The site on this bacterial cold-shock protein posed a mixed chemical problem. Aromatic side chains lay exposed on its strands, with charged and polar groups among and around them, so a binder had to cover nonpolar surface without leaving buried polar groups unpaired. The starting binder was an antibody Fv. Structures and binding outcomes alike were computed from models of the complex, and none was measured.

Target sequence: MHIGQVIWFNDSKGYGLIETDTGQTVFVHYSSIQSDGFRSLRQGQKVEFDLYEDEAKGYLARNVISC

Starting Fv: VH: QVQLQESGAEVMKPGASVKISCKATGYTSTYSLSEWMKQRPGGGLEYIGEILLEDGRTYYNEKFKGKATFTADTSSNTAYMQLSSLTSEDSAVYYCARDYFIMQYWGQGTTLTVSS VL: DIELTQSPATLSVTPGDSVSLSCRASQSILYILHWYQQKSHEPPRLLIKYASTLESGIPSRFSGSGSGTDFTLSINSVETEDFGMYFCGQPFVSPSTFGGGTKLEIK

In silico complex, binder last:
Amino acid sequence: MHIGQVIWFNDSKGYGLIETDTGQTVFVHYSSIQSDGFRSLRQGQKVEFDLYEDEAKGYLARNVISC
Amino acid sequence: QVQLQESGAEVMKPGASVKISCKATGYTSTYSLSEWMKQRPGGGLEYIGEILLEDGRTYYNEKFKGKATFTADTSSNTAYMQLSSLTSEDSAVYYCARDYFIMQYWGQGTTLTVSS
Amino acid sequence: DIELTQSPATLSVTPGDSVSLSCRASQSILYILHWYQQKSHEPPRLLIKYASTLESGIPSRFSGSGSGTDFTLSINSVETEDFGMYFCGQPFVSPSTFGGGTKLEIK
Repeated sequence: MHIGQVIWFNDSKGYGLIETDTGQTVFVHYSSIQSDGFRSLRQGQKVEFDLYEDEAKGYLARNVISC
Repeated sequence: QVQLQESGAEVMKPGASVKISCKATGYTSTYSLSEWMKQRPGGGLEYIGEILLEDGRTYYNEKFKGKATFTADTSSNTAYMQLSSLTSEDSAVYYCARDYFIMQYWGQGTTLTVSS
Repeated sequence: DIELTQSPATLSVTPGDSVSLSCRASQSILYILHWYQQKSHEPPRLLIKYASTLESGIPSRFSGSGSGTDFTLSINSVETEDFGMYFCGQPFVSPSTFGGGTKLEIK
């Protein structure tokens, strides 16, 4: 479980970026957001998530929860 | 090793349509964001738009709406860009790039020539 | 659209010189700026991501700095394989845009 802050999220593209408390920049897709309503994030929003690195050497977030 | 293979060079007549492919091999990624760029001879890069292969979501630069159409075949990890109503202004090299919008990997480029 | 203005348009240098290339954004893009190298008849190659993070496999003589609107790509002790075009690009504000490029050429 990691903690980070949303740098940017684009509703029309359905994805954005989170910066971790250790300085990593992490991709977040809207489907990874745990929400009862519209799956979106706001710039500056604090989140908790699971961090993964895939074969494309991309850092990405799973199970993203507002905190 | 990661490779993006674009379809071969095309010579087209004005008014025609062309479909350029971009197949990624040598890796798997959770989100395959395919981005497309145009580069005219001696010119800089223009962003055309993107497709996220897994959900089919597209974004088009307003300058290219009606010109470019993106589709994808997720099972073959291939993205497509169709350019319609070709004019001499469409003559350029077209690149695809991947992933996670940092454009880490680029295709070799597809040269399109639209004869006057 | 975000305009990225690169300067100078051309840098003529001798191998061994150190150089800095400028990219300025028309409004803040935070640190969401990438640098690419393009040699003749080749696709662009990613050098620096997120303003200052060196891409894997890129020589340490390349470095990036800046945030907000002013960004710099530095090459310490230019080597002959470094000659070519350099572009900055930003995907932060849609649509993504690129600078006009800086040509690094041998003096």

Binder residues are marked HC (heavy chain) or LC (light chain), and unmarked residues belong to the target. Numbering is sequential along each chain. Each step mutated the reference, the best design up to that point.

## Step 1: HC Y105F / LC Y50W

HC Tyr105 in CDR-H3 grazed Ala56, and LC Tyr50 in CDR-L2 rested against Thr25. The predicted effect of the pair on binding, judged against the reference, was a reduction.

LC Trp50 reached Leu17 as well as Thr25, but HC Phe105 made no lasting contact, and HC Arg57 lost its packing against Lys13 and Gly14. The larger ring may have nudged the Fv out of position, although the missing HC hydroxyl could also have mattered.

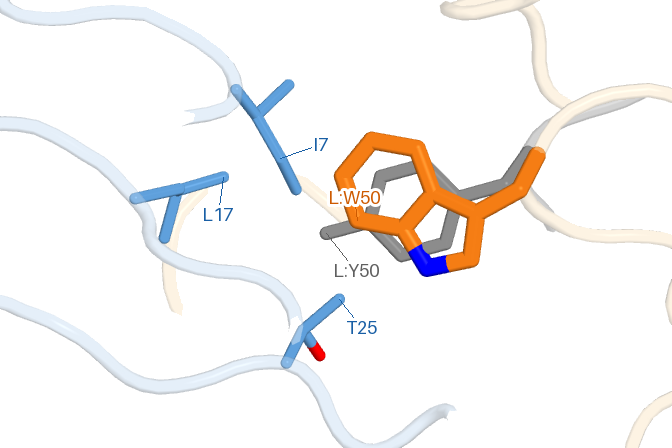
LC Y50W near Ile7, Leu17 and Thr25, with the old binder laid onto the new pose (old side chain gray, new orange, target residues blue). Dashes in these pictures mark polar contacts in a single prediction; the description keeps to bonds found in a majority of the models.

## Step 2: HC T28S/Y31M

In CDR-H1, HC Thr28 hydrogen-bonded to Glu55, while HC Tyr31 lay against Phe27 and His29 and hydrogen-bonded to Ser31 and Ser32. The sequence containing both mutations was predicted to bind more loosely.

HC Met31 kept the packing but not the bonds to the serines, and HC Ser28 let go of Glu55. New contacts elsewhere, with Lys57 and Tyr30, apparently did not repay these polar losses.

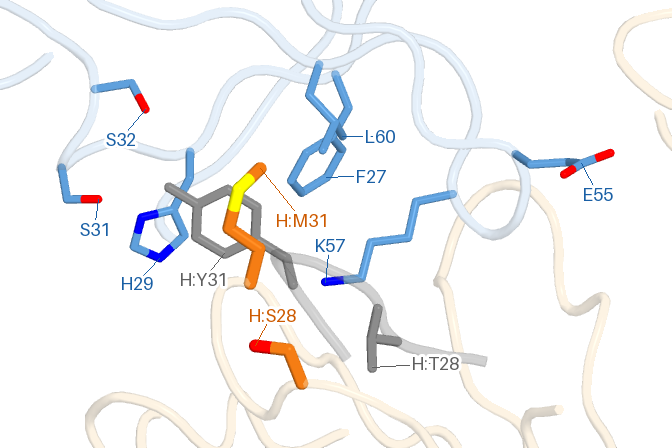
HC T28S/Y31M with Phe27, His29, Ser31, Ser32 and Glu55.

## Step 3: HC L52G/D55N

Both CDR-H2 residues faced His29, HC Leu52 brushing it and HC Asp55 forming a hydrogen bond. The mutations rendered the binder far less potent in the prediction.

No reliable complex emerged, leaving no contacts to interpret. Glycine may have loosened the loop, or the histidine may have needed a carboxylate nearby.

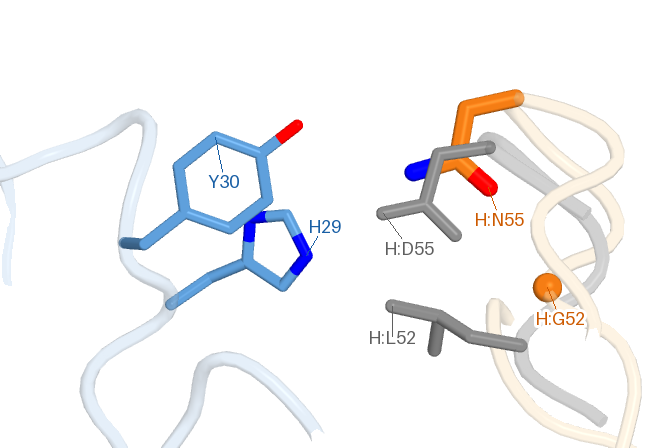
HC L52G/D55N with His29 and Tyr30.

## Step 4: HC Y31H/R57D

HC Tyr31 spanned Phe27, His29 and the serines. HC Arg57 in CDR-H2 hydrogen-bonded to the backbone of Asp11 and Ser12 and lay along Lys13 and Gly14. The computed effect on binding was a large reduction.

HC His31 packed against Lys57 instead, and HC Asp57 only skimmed Lys13. A short carboxylate cannot replace arginine as a donor to backbone carbonyls, and the simultaneous loss of the tyrosine's contacts probably compounded the damage.

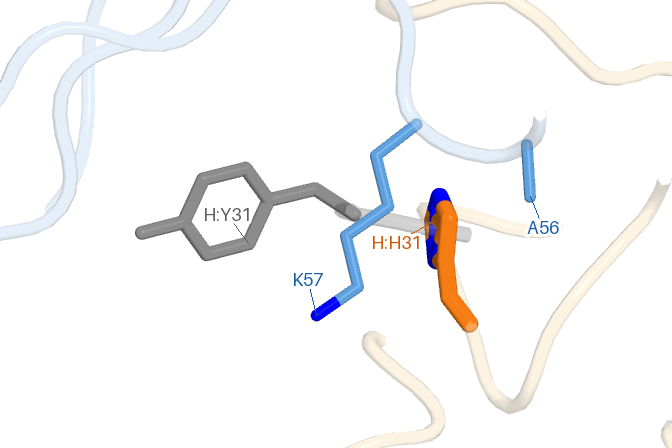
HC Y31H near Ala56 and Lys57, with the old binder laid onto the new pose.

## Step 5: HC L52E/Y100A

HC Leu52 had only slight contact with His29. HC Tyr100 in CDR-H3 covered Phe27, Asp54, Gly58 and Leu60 and hydrogen-bonded to Asp54. This sequence was predicted to bind more tightly and became the reference.

HC Glu52 packed against His29 and took over the hydrogen bond from HC Asp55. HC Ala100 touched little, but HC Leu33 now reached Phe27, and HC Ser29 and the HC Tyr31 backbone bonded to Lys57. Removing the ring plausibly let CDR-H1 settle while glutamate suited the histidine, though their contributions could not be separated.

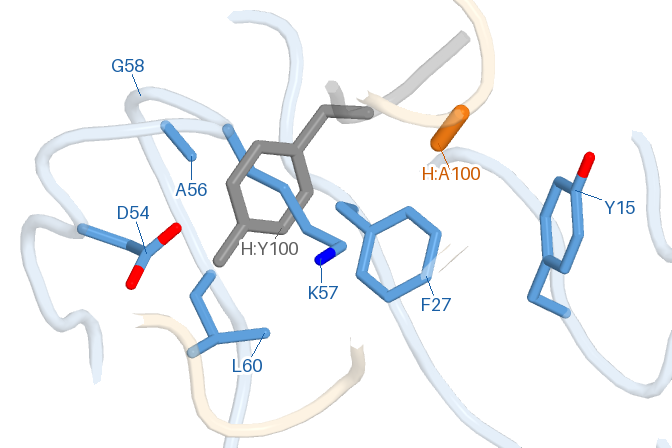
HC Y100A with Tyr15, Phe27, Asp54, Lys57 and Leu60.

## Step 6: HC S29R/A100V

HC Ser29 hydrogen-bonded to Asp54 and Lys57, and HC Ala100 sat lightly by Tyr15, Phe27 and Lys57. The pair rendered the modelled binder less potent.

HC Arg29 leaned on Asp54 without forming a salt bridge, and HC Val100 met Phe27. The serine's hydrogen bonds disappeared, as did the HC Tyr31 backbone bond to Lys57. Added bulk at either position may have disturbed this polar network.

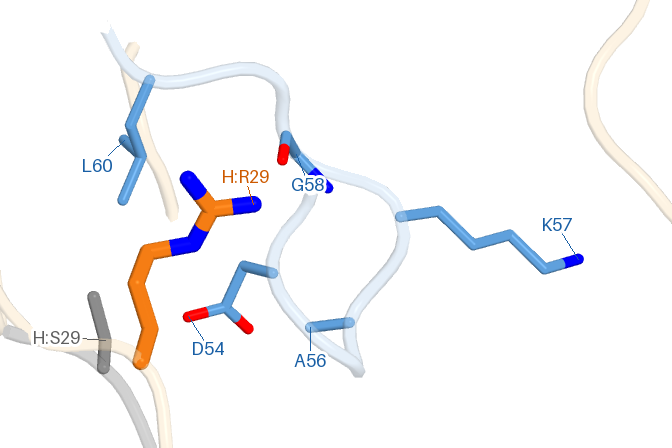
HC S29R with Asp54, Lys57 and Leu60.

## Step 7: LC L30M/Y50L

LC Leu30 in CDR-L1 grazed Ile7, and LC Tyr50 rested against Thr25. The predicted effect on binding was neutral, so the reference stayed.

LC Met30 made fuller contact with Ile7, and LC Leu50 still met Thr25. That contact seemed to need only a nonpolar surface, with no particular demand for a ring.

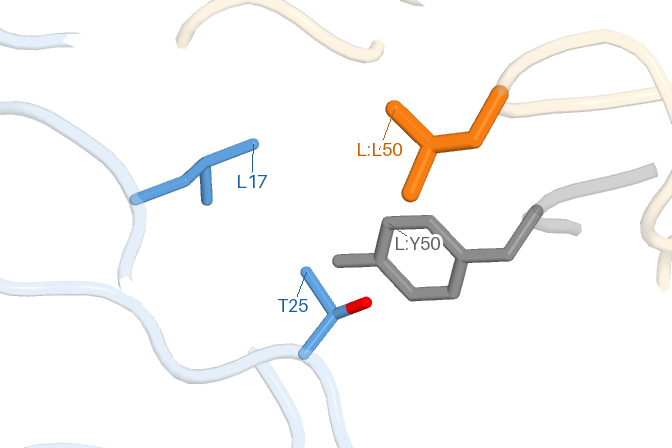
LC Y50L with Leu17 and Thr25.

## Step 8: HC Y31I / LC L30W

HC Tyr31 contacted Phe27, His29 and Leu60, bonding to the serines and, through its backbone, to Lys57. LC Leu30 lay at the edge of Ile7. The sequence was predicted to bind with about unchanged tightness.

HC Ile31 lost the serine bonds but kept the backbone bond and packed against His29 and Lys57. LC Trp30 covered Ile7, and LC Tyr31 gained a bond to Glu19, while HC Asp99 came close to the like-charged Asp54. Gains and losses may have cancelled, but tyrosine at HC 31 was evidently replaceable in this setting.

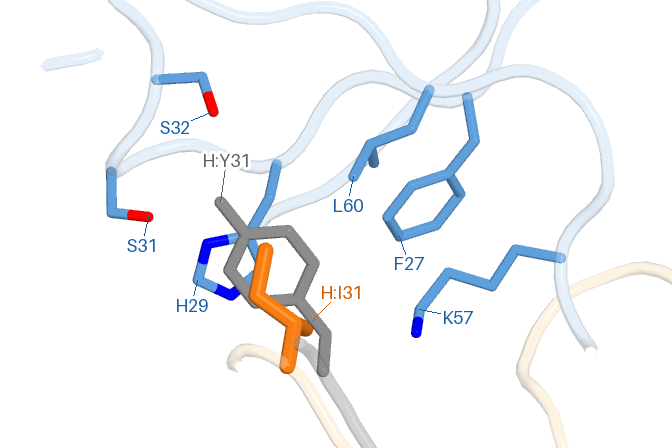
HC Y31I with Phe27, His29, Ser31, Ser32 and Lys57.

## Step 9: HC T30H/S32D

HC Thr30 hydrogen-bonded to Arg62, and HC Ser32 had no persistent partner. The mutations left the binder neither more nor less potent in the prediction.

HC His30 bonded to Asp54 and Lys57 and touched Leu60, while HC Asp32 approached Lys57 without a salt bridge. Exchanging one set of polar partners for another apparently gained nothing.

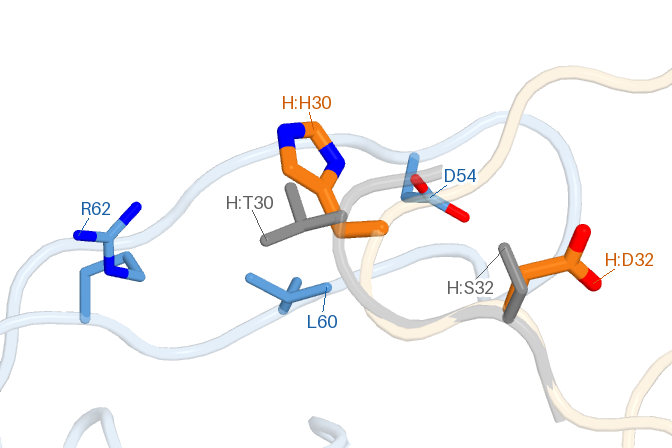
HC T30H/S32D with Asp54, Leu60 and Arg62.

## Step 10: HC L33M/A100W

HC Leu33 lay against Tyr15 and Phe27, which HC Ala100 only skimmed, along with Lys57. The modelled effect on binding was a reduction.

HC Trp100 spread across Tyr15, Phe27, His29 and Lys57, but HC Met33 retained just a glancing contact with Tyr15. HC Tyr31 lost Phe27 and its bonds to Ser32 and Lys57. The indole probably made its contacts at its neighbors' expense, consistent with limited room at HC 100.

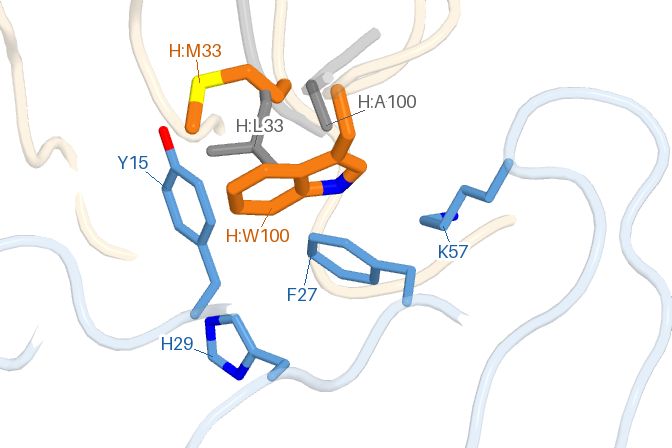
HC L33M/A100W with Tyr15, Phe27, His29 and Lys57.

## Step 11: HC Y31K / LC I32V

HC Tyr31 held its contacts with Phe27, His29, Leu60, Lys57 and the serines, while LC Ile32 brushed Ile7 and Leu17. The sequence was predicted to bind far more loosely.

The model found no dependable arrangement of the complex. A positive charge on a largely nonpolar patch near Lys57 was a plausible cause, though the shorter LC side chain could not be excluded.

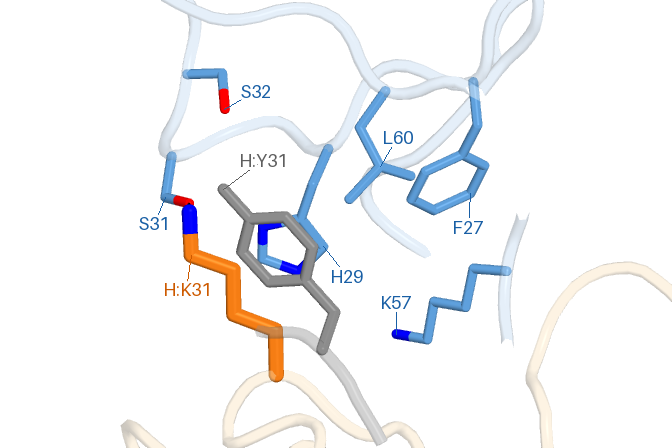
HC Y31K with Phe27, His29, Lys57 and Leu60.

## Step 12: HC F101G/I102L

In CDR-H3, HC Phe101 sat against Leu17 and Phe27, and HC Ile102 grazed Lys57. The pair rendered the binder more potent in the prediction and was carried forward.

The Fv shifted on the target. The HC Gly101 backbone hydrogen-bonded to Tyr15, which HC Leu102 touched lightly. Lys13 gained a salt bridge with HC Glu35, a hydrogen bond with framework HC Tyr47 and packing from HC Leu33, while HC Ser29 lost its bonds. Removing the phenyl ring probably permitted a pose that enclosed the lysine better.

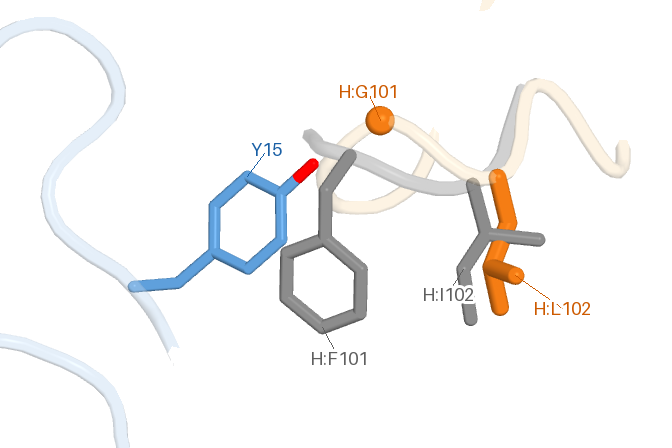
HC F101G/I102L beside Tyr15, with the old binder laid onto the new pose.

## Step 13: HC R57L / LC Y31F

HC Arg57 now lay against Tyr30, and LC Tyr31 against Ile7 and Leu17. The predicted effect on binding was a large reduction.

No trustworthy pose was obtained, and the earlier packing contacts did not explain why. Both replacements of HC Arg57 had accompanied large losses, hinting that its long cationic side chain mattered, but neither had been tested alone.

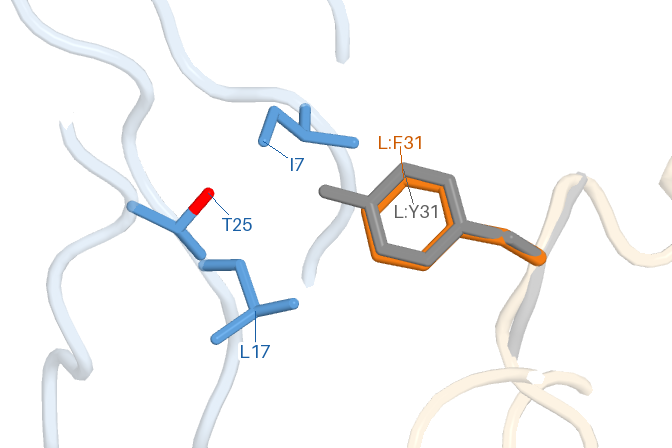
LC Y31F near Ile7, Leu17 and Thr25, with the variant laid onto the earlier design's pose.

## Step 14: HC D99V/M103N

In CDR-H3, HC Asp99 formed a salt bridge with Lys57, and HC Met103 had no stable contact. The sequence containing these mutations was predicted to bind more tightly and became the reference.

HC Val99 nestled against Tyr15 and Phe27, and HC Asn103 hydrogen-bonded to the Ala56 backbone. Lys57 found new partners in HC Tyr27 and HC Thr28, while HC Tyr31 left Phe27. Valine likely suited the aromatic surface better than a carboxylate, with neutral hydrogen bonds compensating for the lost salt bridge.

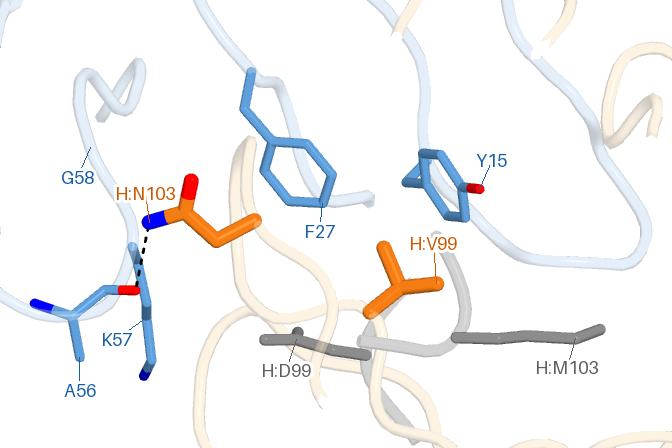
HC D99V/M103N with Tyr15, Phe27, Ala56 and Lys57.

## Step 15: HC S32T / LC F92Y

HC Ser32 skimmed His29. LC Phe92 in CDR-L3 lay against Trp8 and bonded through its backbone to Trp8 and Asn10. The mutations left predicted potency essentially unchanged, and the reference was kept.

LC Tyr92 reproduced the same contacts, and HC Thr32 only brushed His29 and Lys57. Neither the added hydroxyl nor the added methyl seemed to find useful work.

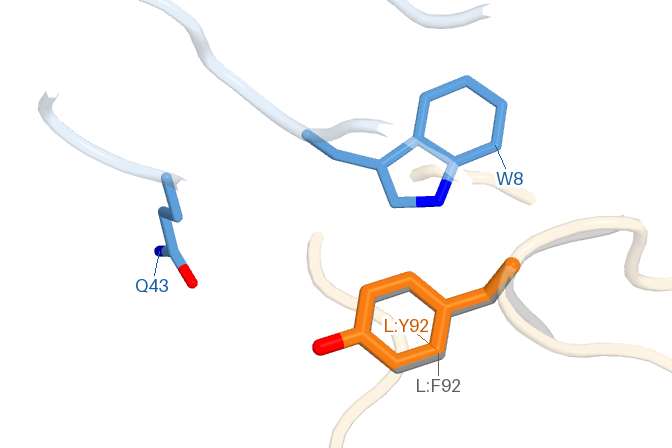
LC F92Y with Trp8 and Gln43.

## The resulting design

The best design was that of step 14, carrying HC L52E/D99V/Y100A/F101G/I102L/M103N and the original LC. It was predicted to bind far better than the starting Fv, with a confidently modelled interface.

Final Fv: VH: QVQLQESGAEVMKPGASVKISCKATGYTSTYSLSEWMKQRPGGGLEYIGEIELEDGRTYYNEKFKGKATFTADTSSNTAYMQLSSLTSEDSAVYYCARVAGLNQYWGQGTTLTVSS VL: DIELTQSPATLSVTPGDSVSLSCRASQSILYILHWYQQKSHEPPRLLIKYASTLESGIPSRFSGSGSGTDFTLSINSVETEDFGMYFCGQPFVSPSTFGGGTKLEIK

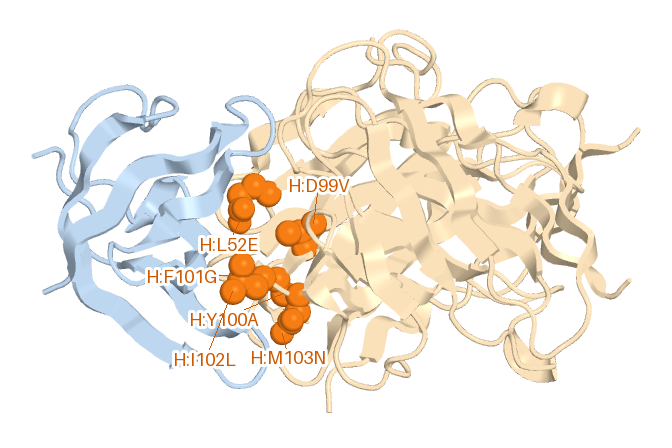
The final complex, with the target pale blue, the binder pale orange and the side chains that differ from the start as orange spheres.

## What the target wanted

The predictions favored compact nonpolar cover for Tyr15 and Phe27, supplied by HC Leu33, HC Val99 and HC Leu102, with small residues at HC 100 and HC 101. Trp8 was served by LC Ile32 and an aromatic ring at LC 92, whose backbone also bonded to the target. Ile7 and Leu17 met LC Tyr31 and LC Tyr50, respectively.

The surrounding polar groups favored matched partners. Lys13 was held by the carboxylates of HC Glu35 and HC Glu50 and the hydroxyls of HC Tyr47 and LC Ser96. His29 paired with HC Glu52 and packed against HC Tyr31, while HC Arg57 bonded to the Asp11 backbone. Lys57 and Ala56 took neutral hydrogen bonds, the former from HC Thr28, HC Thr30 and the HC Leu102 backbone, the latter from HC Asn103 and HC Tyr105.

The predictions argued against bulk at HC 100, lysine or histidine at HC 31, glycine at HC 52 and removal of HC Arg57, although each warning came from paired mutations. Extra contact by a single large side chain was a poor guide to predicted binding, and the favored designs were those in which neighboring loops could also reach the target.